Designing a minibinder against muconolactone Delta-isomerase

The surface this binder covered on bacterial muconolactone Delta-isomerase consisted of an exposed β-strand, a neighboring helix and the loop between them. It offered backbone groups for hydrogen bonding and a mix of nonpolar and charged side chains. Every structure here was computed, and the verdicts came from predictions of the interface, with no affinity ever measured.

Target sequence: MLFHVRMDVHLPHDLDPDVRADTVAREKAYSQRLQRAGKWPHLWRIAGEYSNISVFDVDSADELHDLLSALPLFPHMTIKVTPLATHPSKVTDALV

The starting binder, 87 residues long: GNPARMVMIGGLTAIPESENEFRYLEVGPDGKNREISKKEFIKKFKEVRKEDEEYFKGSELEKMSDKEISKLSSKELFDLLSKLVSR

The predicted pose of the binder on its target:
């Protein structure tokens, strides 16, 4: 199942630099594991913001919730999830 | 259906099950989700709004009193949360 996900990050300005670096490093490692597993096929920076537009490919909304709430940055995030379906006008790439 | 729409903010989650039915969840101290009532969600949301003032600045939810927030229907609350995270 495909889900469009927007995440906005709100880190404290005075966060200890070592704590910030550790959290960001754990976030990166976690997100890359999900991407390599095929669960997170699209991840894009919203230009000018500490935010992303993502697409997740998971088996259920409950799985998606578990994966998102396990993000190291989750306590500092707001997230909007929108399920995706096949659009009737989508061009199908028929194999020739 | 479409049970998979959700808004997550400050460890809180709102999920529409239908036009008039909603699930509310929080992340517990063990990192696992648990269902909470609408009343408990609103109580905790007021704290999230207070703690993250900069994020809410300029929103309709910033301008509402605690009493006005408590009077929102689940649909009204979800629509405002969805608008907030979509701006």
């Amino acid at each position: 199942m495909l889900f469009h996900v927007r995440m906005d990050v709100h880190l404290p300005h005075d966060l200890d630099p070592d704590v910030r670096a550790d959290t960001v490093a754990r976030e990166k490692a976690y997100s890359q594991r999900l991407q390599r597993a095929g669960k997170w096929p699209h991840l894009w920076r919203i230009a000018g913001e500490y935010s992303n537009i993502s697409v997740f490919d998971v088996d259920s909304a409950d799985e998606l919730h578990d994966l998102l709430s396990a993000l190291p940055l989750f306590p500092h995030m707001t997230i909007k999830v929108t399920p995706l379906a096949t659009h009737p006008s989508k061009v199908t790439d028929a194999l020739v | 259906g479409n049970p998979a729409r959700m808004v997550m903010i400050g460890g809180l989650t709102a999920i529409p099950e239908s036009e008039n039915e909603f699930r509310y969840l929080e992340v517990g101290p063990d990192g696992k989700n648990r269902e909470i009532s609408k009343k408990e969600f609103i109580k905790k949301f007021k704290e999230v709004r207070k703690e993250d003032e900069e994020y809410f600045k300029g929103s309709e939810l910033e301008k509402m009193s605690d009493k006005e927030i408590s009077k929102l229907s689940s649909k009204e609350l979800f629509d405002l949360l969805s608008k907030l995270v979509s701006r």

In the starting model, the binder's first strand paired with the target's, with backbone hydrogen bonds from M6 and M8 to target V81 and I79. Binder T13 and N33 met H65 on the target's helix, and binder V85 rested against target T78 and K80. Each design was made from, and compared with, the best one so far, called the baseline.

1. With R23M, the binder ranked lower. R23, on its third strand, had only grazed target D62, and the methionine version could not be placed confidently. Losing a positive charge near that aspartate may have mattered, but so faint a contact was thin evidence.

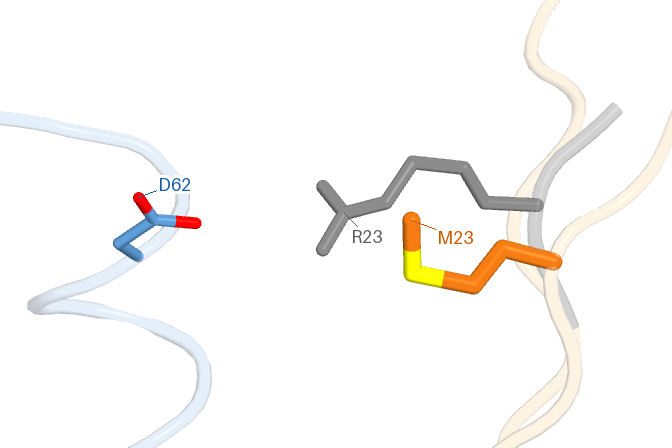
R23M beside target D62, with the old side chain in gray, the new one in orange and target residues in blue. In every panel, a dashed line is a polar contact in that particular model; the text goes by what most predictions agree on, which may be fewer bonds.

2. V85I raised predicted affinity and became the baseline. In the binder's third helix, valine had touched target T78 and K80. Isoleucine kept those, reached R6, D8 and I79, and made a backbone hydrogen bond to R6. Its extra carbon probably let it cover more of the target's sheet.

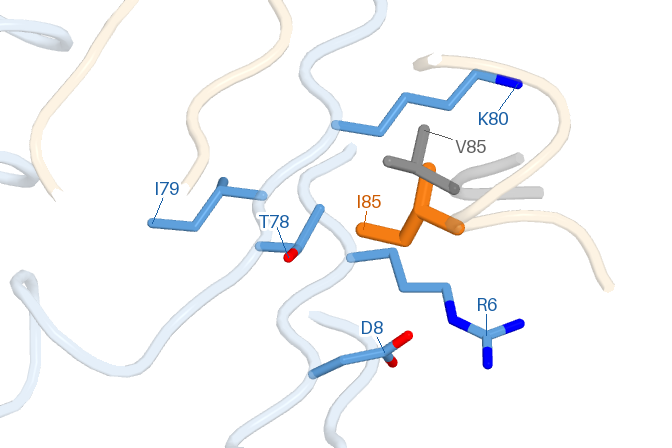
V85I with target R6, D8, T78, I79 and K80.

3. M6I was expected to hurt, and was dropped. Methionine had reached from the binder's first strand to target A61, H65 and V81. Isoleucine kept the backbone bond and contact with V81 but lost both helix residues, suggesting that a shorter, branched side chain could not span the gap.

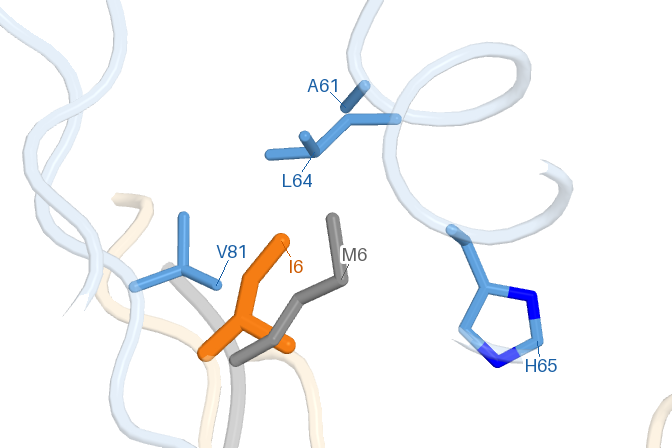
M6I among target A61, L64, H65 and V81.

4. Together, G10K, V27F and Y55W ranked lower. Binder K10 kept glycine's backbone bond to target M77 and touched H10, while F27 met the same S69 and F74 as valine. W55 traded tyrosine's hydrogen bonds to target D8 and T78 for one to H10. Binder D52, E54 and I85 also lost hydrogen bonds. The disturbed polar network was a plausible cause, though no edit could be blamed individually.

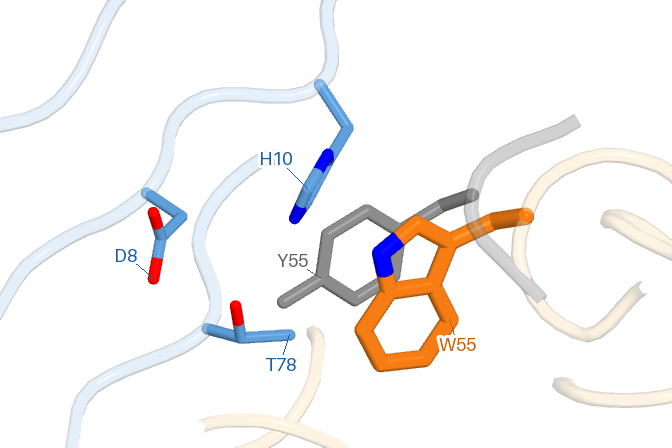
Y55W near target D8, H10 and T78.

5. G11V was expected to give a weaker binder. The loop glycine had only skimmed target F74 and P75, and with valine there the model found no reliable arrangement. The loop may have needed glycine's small size or its freedom to adopt unusual backbone angles.

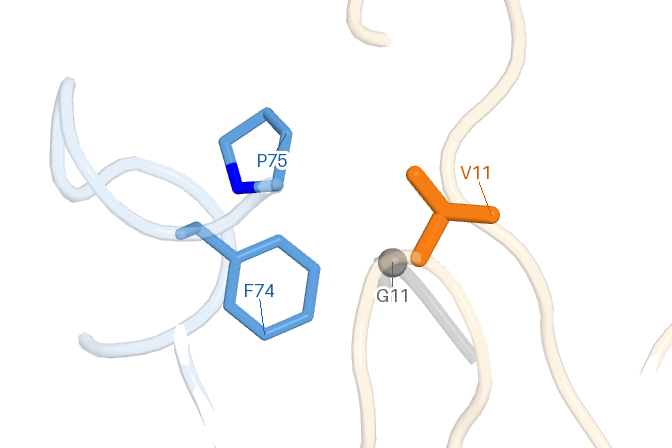
G11V next to target F74 and P75.

6. Predicted affinity fell sharply with G10E and T13I. Binder G10 had bonded to the backbone of target M77, and T13, on the second strand, had touched and hydrogen-bonded to H65. The variant's placement was uncertain. Isoleucine lacks threonine's hydroxyl and glutamate adds bulk and charge to the loop, so either could have been responsible.

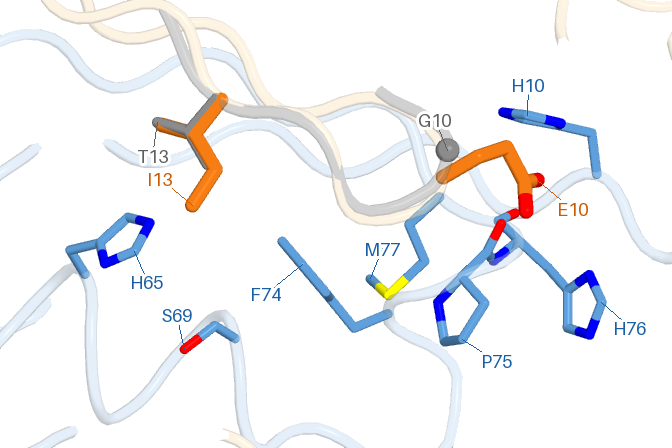
T13I and G10E laid onto the earlier design's pose, with target H10, H65, S69, F74, P75, H76 and M77.

7. The M8L design ranked far lower. Binder M8 had nestled among target H65, L68, F74 and I79 while its backbone paired with I79. Leucine left no trustworthy model of the complex. It is similarly hydrophobic, so the pocket probably called for methionine's longer, more flexible shape.

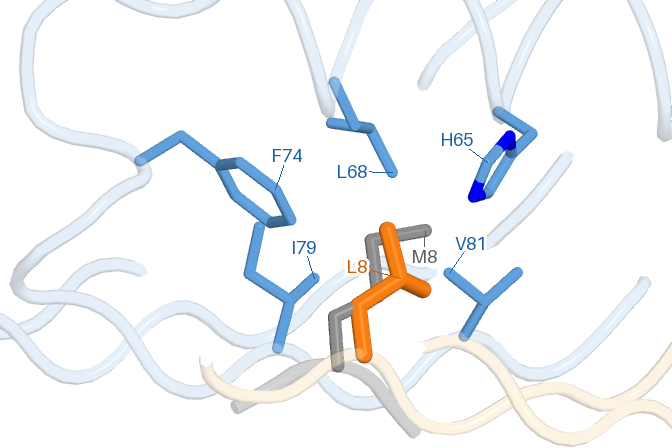
M8L among target H65, L68, F74, I79 and V81.

8. I9N was expected to hurt badly. Isoleucine, in the binder's first strand, had leaned against target T78, and the asparagine variant had no dependable position on the target. Asparagine is polar and less suited to β-strands, so it may have cost both that contact and the strand's shape.

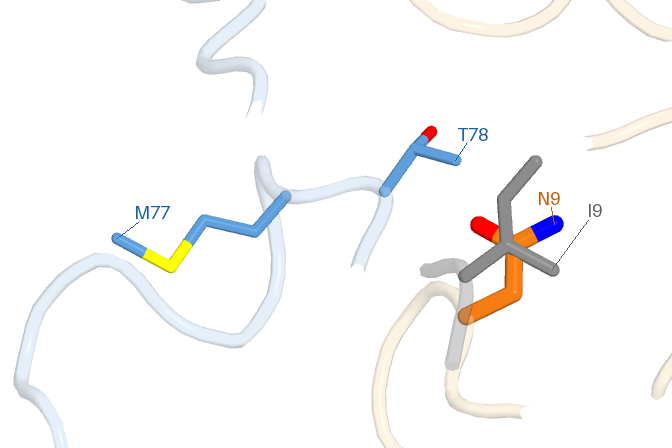
I9N beside target M77 and T78.

9. A4V ranked higher and was carried forward. In the binder's opening loop, alanine had touched target F3 and P83. Valine met A61 instead, while binder P3 took up the contact with P83. The larger side chain seemed to seat the loop against both helix and sheet.

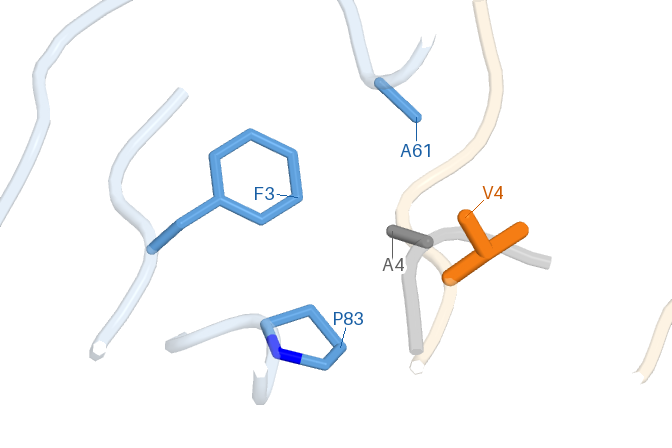
A4V with target F3, A61 and P83.

10. The combination of L25F, V27L and K46L was expected to be a much stronger binder, and all three joined the baseline. On the binder's third strand, position 25 still touched target H65 and position 27 still touched F74. Position 46, in the first helix, had no consistent target contact before or after. Larger side chains may have fitted those rings more snugly, but the unchanged partners did not explain the gain or show which edit produced it.

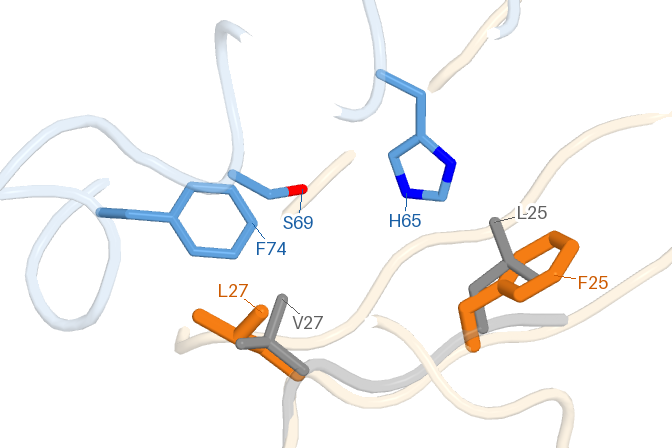
V27L and L25F facing target H65, S69 and F74.

11. M6L sent predicted affinity down steeply. Leucine preserved the backbone bond to target V81 and contacts with H65 and V81, but lost A61. As with isoleucine, a branched replacement apparently lacked methionine's reach.

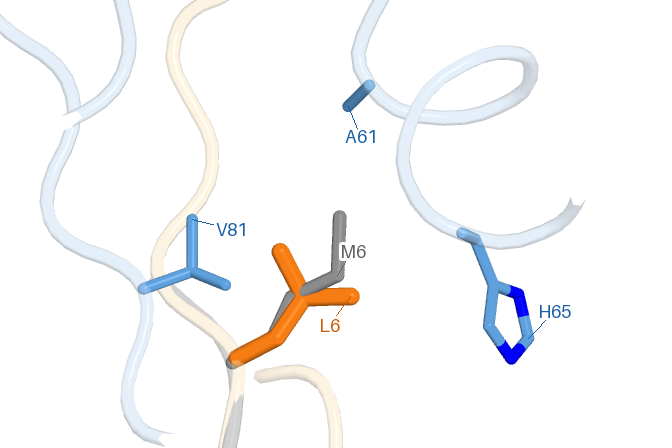
M6L with target A61, H65 and V81.

12. Pairing V4I with M6F ranked far lower. Binder I4 touched target A61 as valine had. F6 kept H65, V81 and the backbone bond but exchanged A61 for L64, and binder V7 gained contact with K80. Every replacement for M6 had now lost A61, hinting that shape mattered more than bulk, although V4I could have contributed here.

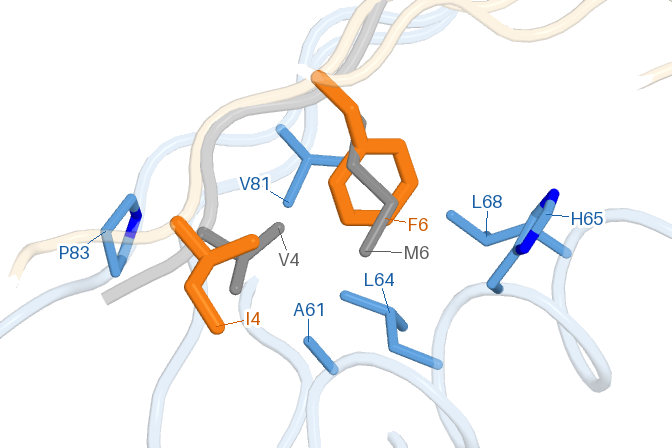
M6F and V4I amid target A61, L64, H65, L68, V81 and P83.

13. Y55R lowered predicted affinity. In this binder loop, tyrosine had lain against target D8, H10 and T78, hydrogen-bonding to D8 and T78. Arginine kept the H10 contact and the T78 bond but, despite its positive charge, lost D8. Binder D52 also let go of H10. Tyrosine's flat ring and hydroxyl appeared to suit this patch better.

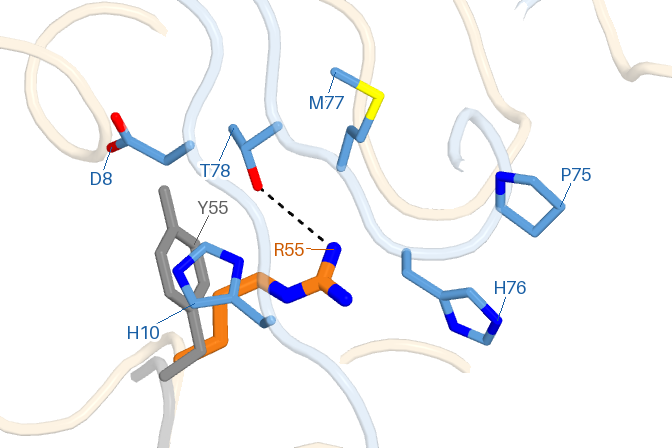
Y55R with target D8, H10, P75, H76, M77 and T78.

14. G10I, F25Q and I85Q together were expected to make a much weaker binder. The original residues had supplied a backbone bond to target M77, contact with H65 and broad coverage around T78 and K80, respectively. The variant could not be positioned with confidence. Two hydrophobic residues had turned polar and a loop glycine was gone, and those effects could not be separated.

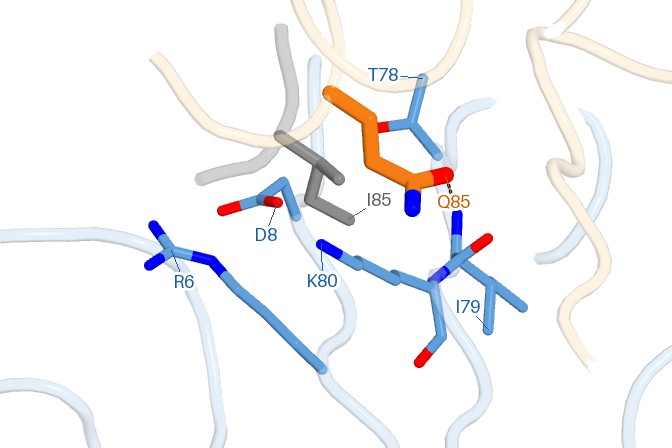
I85Q near target R6, D8, T78, I79 and K80.

15. The reversion V4A left predicted affinity about the same, and the baseline kept valine. Alanine touched target F3 instead of A61, and binder R5 picked up P83. That rearrangement may have compensated, suggesting that valine's earlier benefit depended on the rest of the binder.

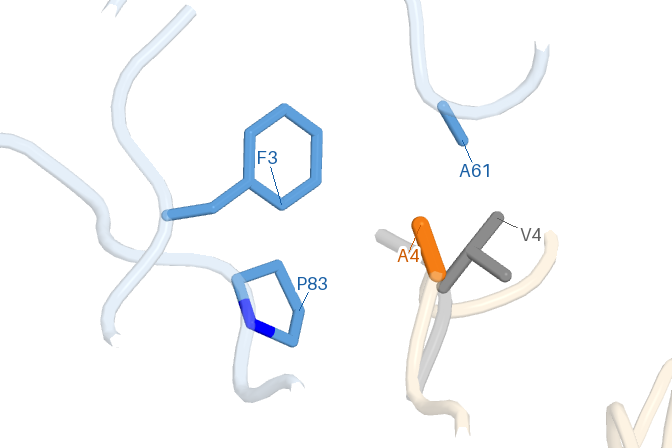
V4A beside target F3, A61 and P83.

16. I85Y ranked about level and was not adopted. Tyrosine touched only target R6 and K80, giving up isoleucine's other contacts and its backbone bond. Binder V4 gained K80, and R5 gained P83 and a backbone bond to V81, while P3 lost P83, M6 lost A61 and S86 lost its bond to K80. The gains and losses may have balanced.

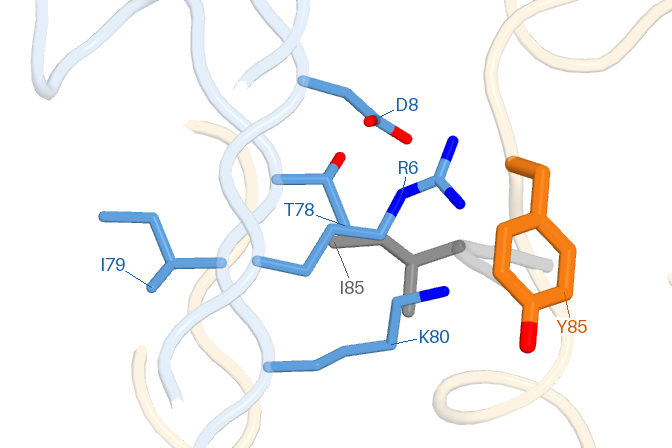
I85Y against target R6, D8, T78, I79 and K80.

17. R5E with I85V was expected to help, and the pair entered the baseline. In the binder's opening loop, arginine had only brushed target V81 and P83, whereas glutamate formed a salt bridge with K80. V85 drew back to T78 and K80. Binder S82 gained a hydrogen bond to K80, S86 a backbone bond to R6 and I15 a contact with H65, while G10 lost its bond to M77 and D52 left H10. Since valine had earlier ranked below isoleucine, the salt bridge was the likelier source of the gain, but R5E was never tried alone.

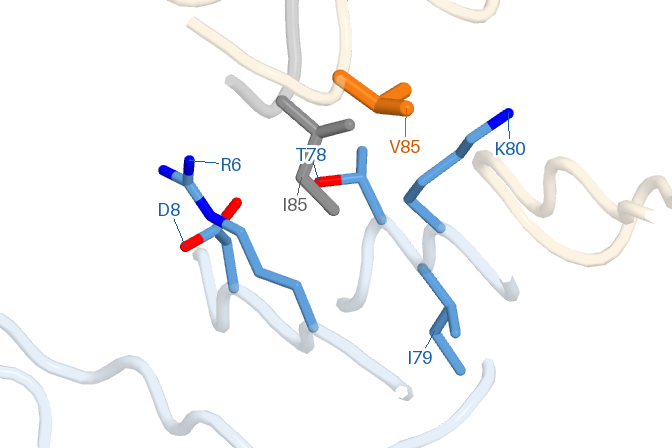
I85V with target R6, D8, T78, I79 and K80.

18. On the new baseline, V4A ranked lower, so valine stayed. Both residues made only glancing contact with target F3, V81 and P83. Alanine lost a faint touch on A61, while binder G10 regained its backbone bond to M77. These small shifts did not clearly account for the drop.

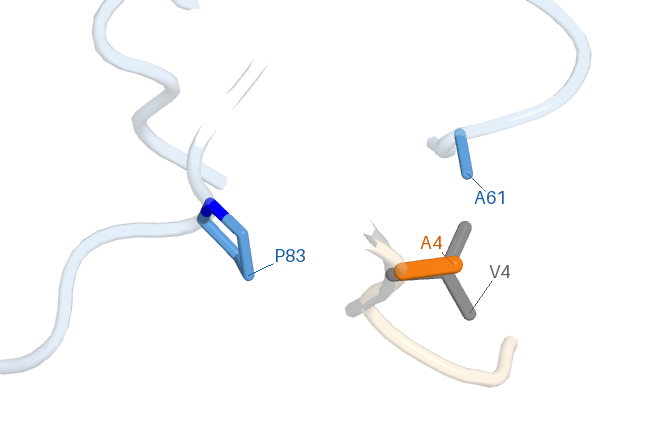
V4A near target A61 and P83.

19. N33T made little difference to predicted affinity and was not kept. Asparagine, on the binder's fourth strand, had lain against target H65 and hydrogen-bonded to H65 and S69. Threonine scarcely reached either, and binder I15 lost H65 too. Those contacts evidently counted for little in the prediction.

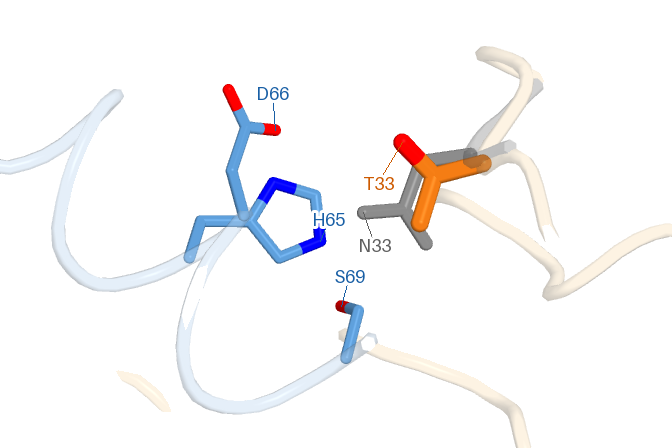
N33T beside target H65, D66 and S69.

Design 17 was the best overall, ranking far above the start with a confidently modelled interface. It carried A4V, R5E, L25F, V27L and K46L, with position 85 back at valine.

Final sequence: GNPVEMVMIGGLTAIPESENEFRYFELGPDGKNREISKKEFIKKFLEVRKEDEEYFKGSELEKMSDKEISKLSSKELFDLLSKLVSR

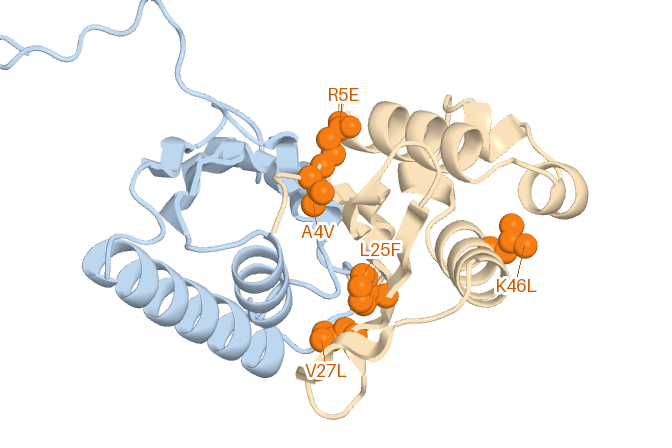
The whole final complex, with the target in pale blue, the binder in pale orange and side chains that differ from the start as orange spheres.

For this target, the predictions favored a binder strand paired with the backbone of target I79 and V81. Binder positions 6 and 8 did best with long, flexible methionines, M6 reaching target A61 and H65, and M8 settling among H65, L68, F74 and I79. Hydrophobic I9 against target T78 was preferred to asparagine.

Around that core, the predictions favored binder F25 against target H65 and L27 against F74, tested only together with L46. They also favored tyrosine at binder position 55 beside target H10 and T78, and probably an acidic residue at 5 facing target K80. Valine at binder position 4 helped in some backgrounds, position 85 accepted valine, isoleucine or tyrosine, and position 33 tolerated threonine.

The edits to avoid, by these predictions, were branched replacements for either methionine, a polar residue at 9, valine at 11, methionine at 23 and arginine at 55. Every design that replaced binder G10 or T13, or put phenylalanine at 6, also ranked lower, though always in company with other edits.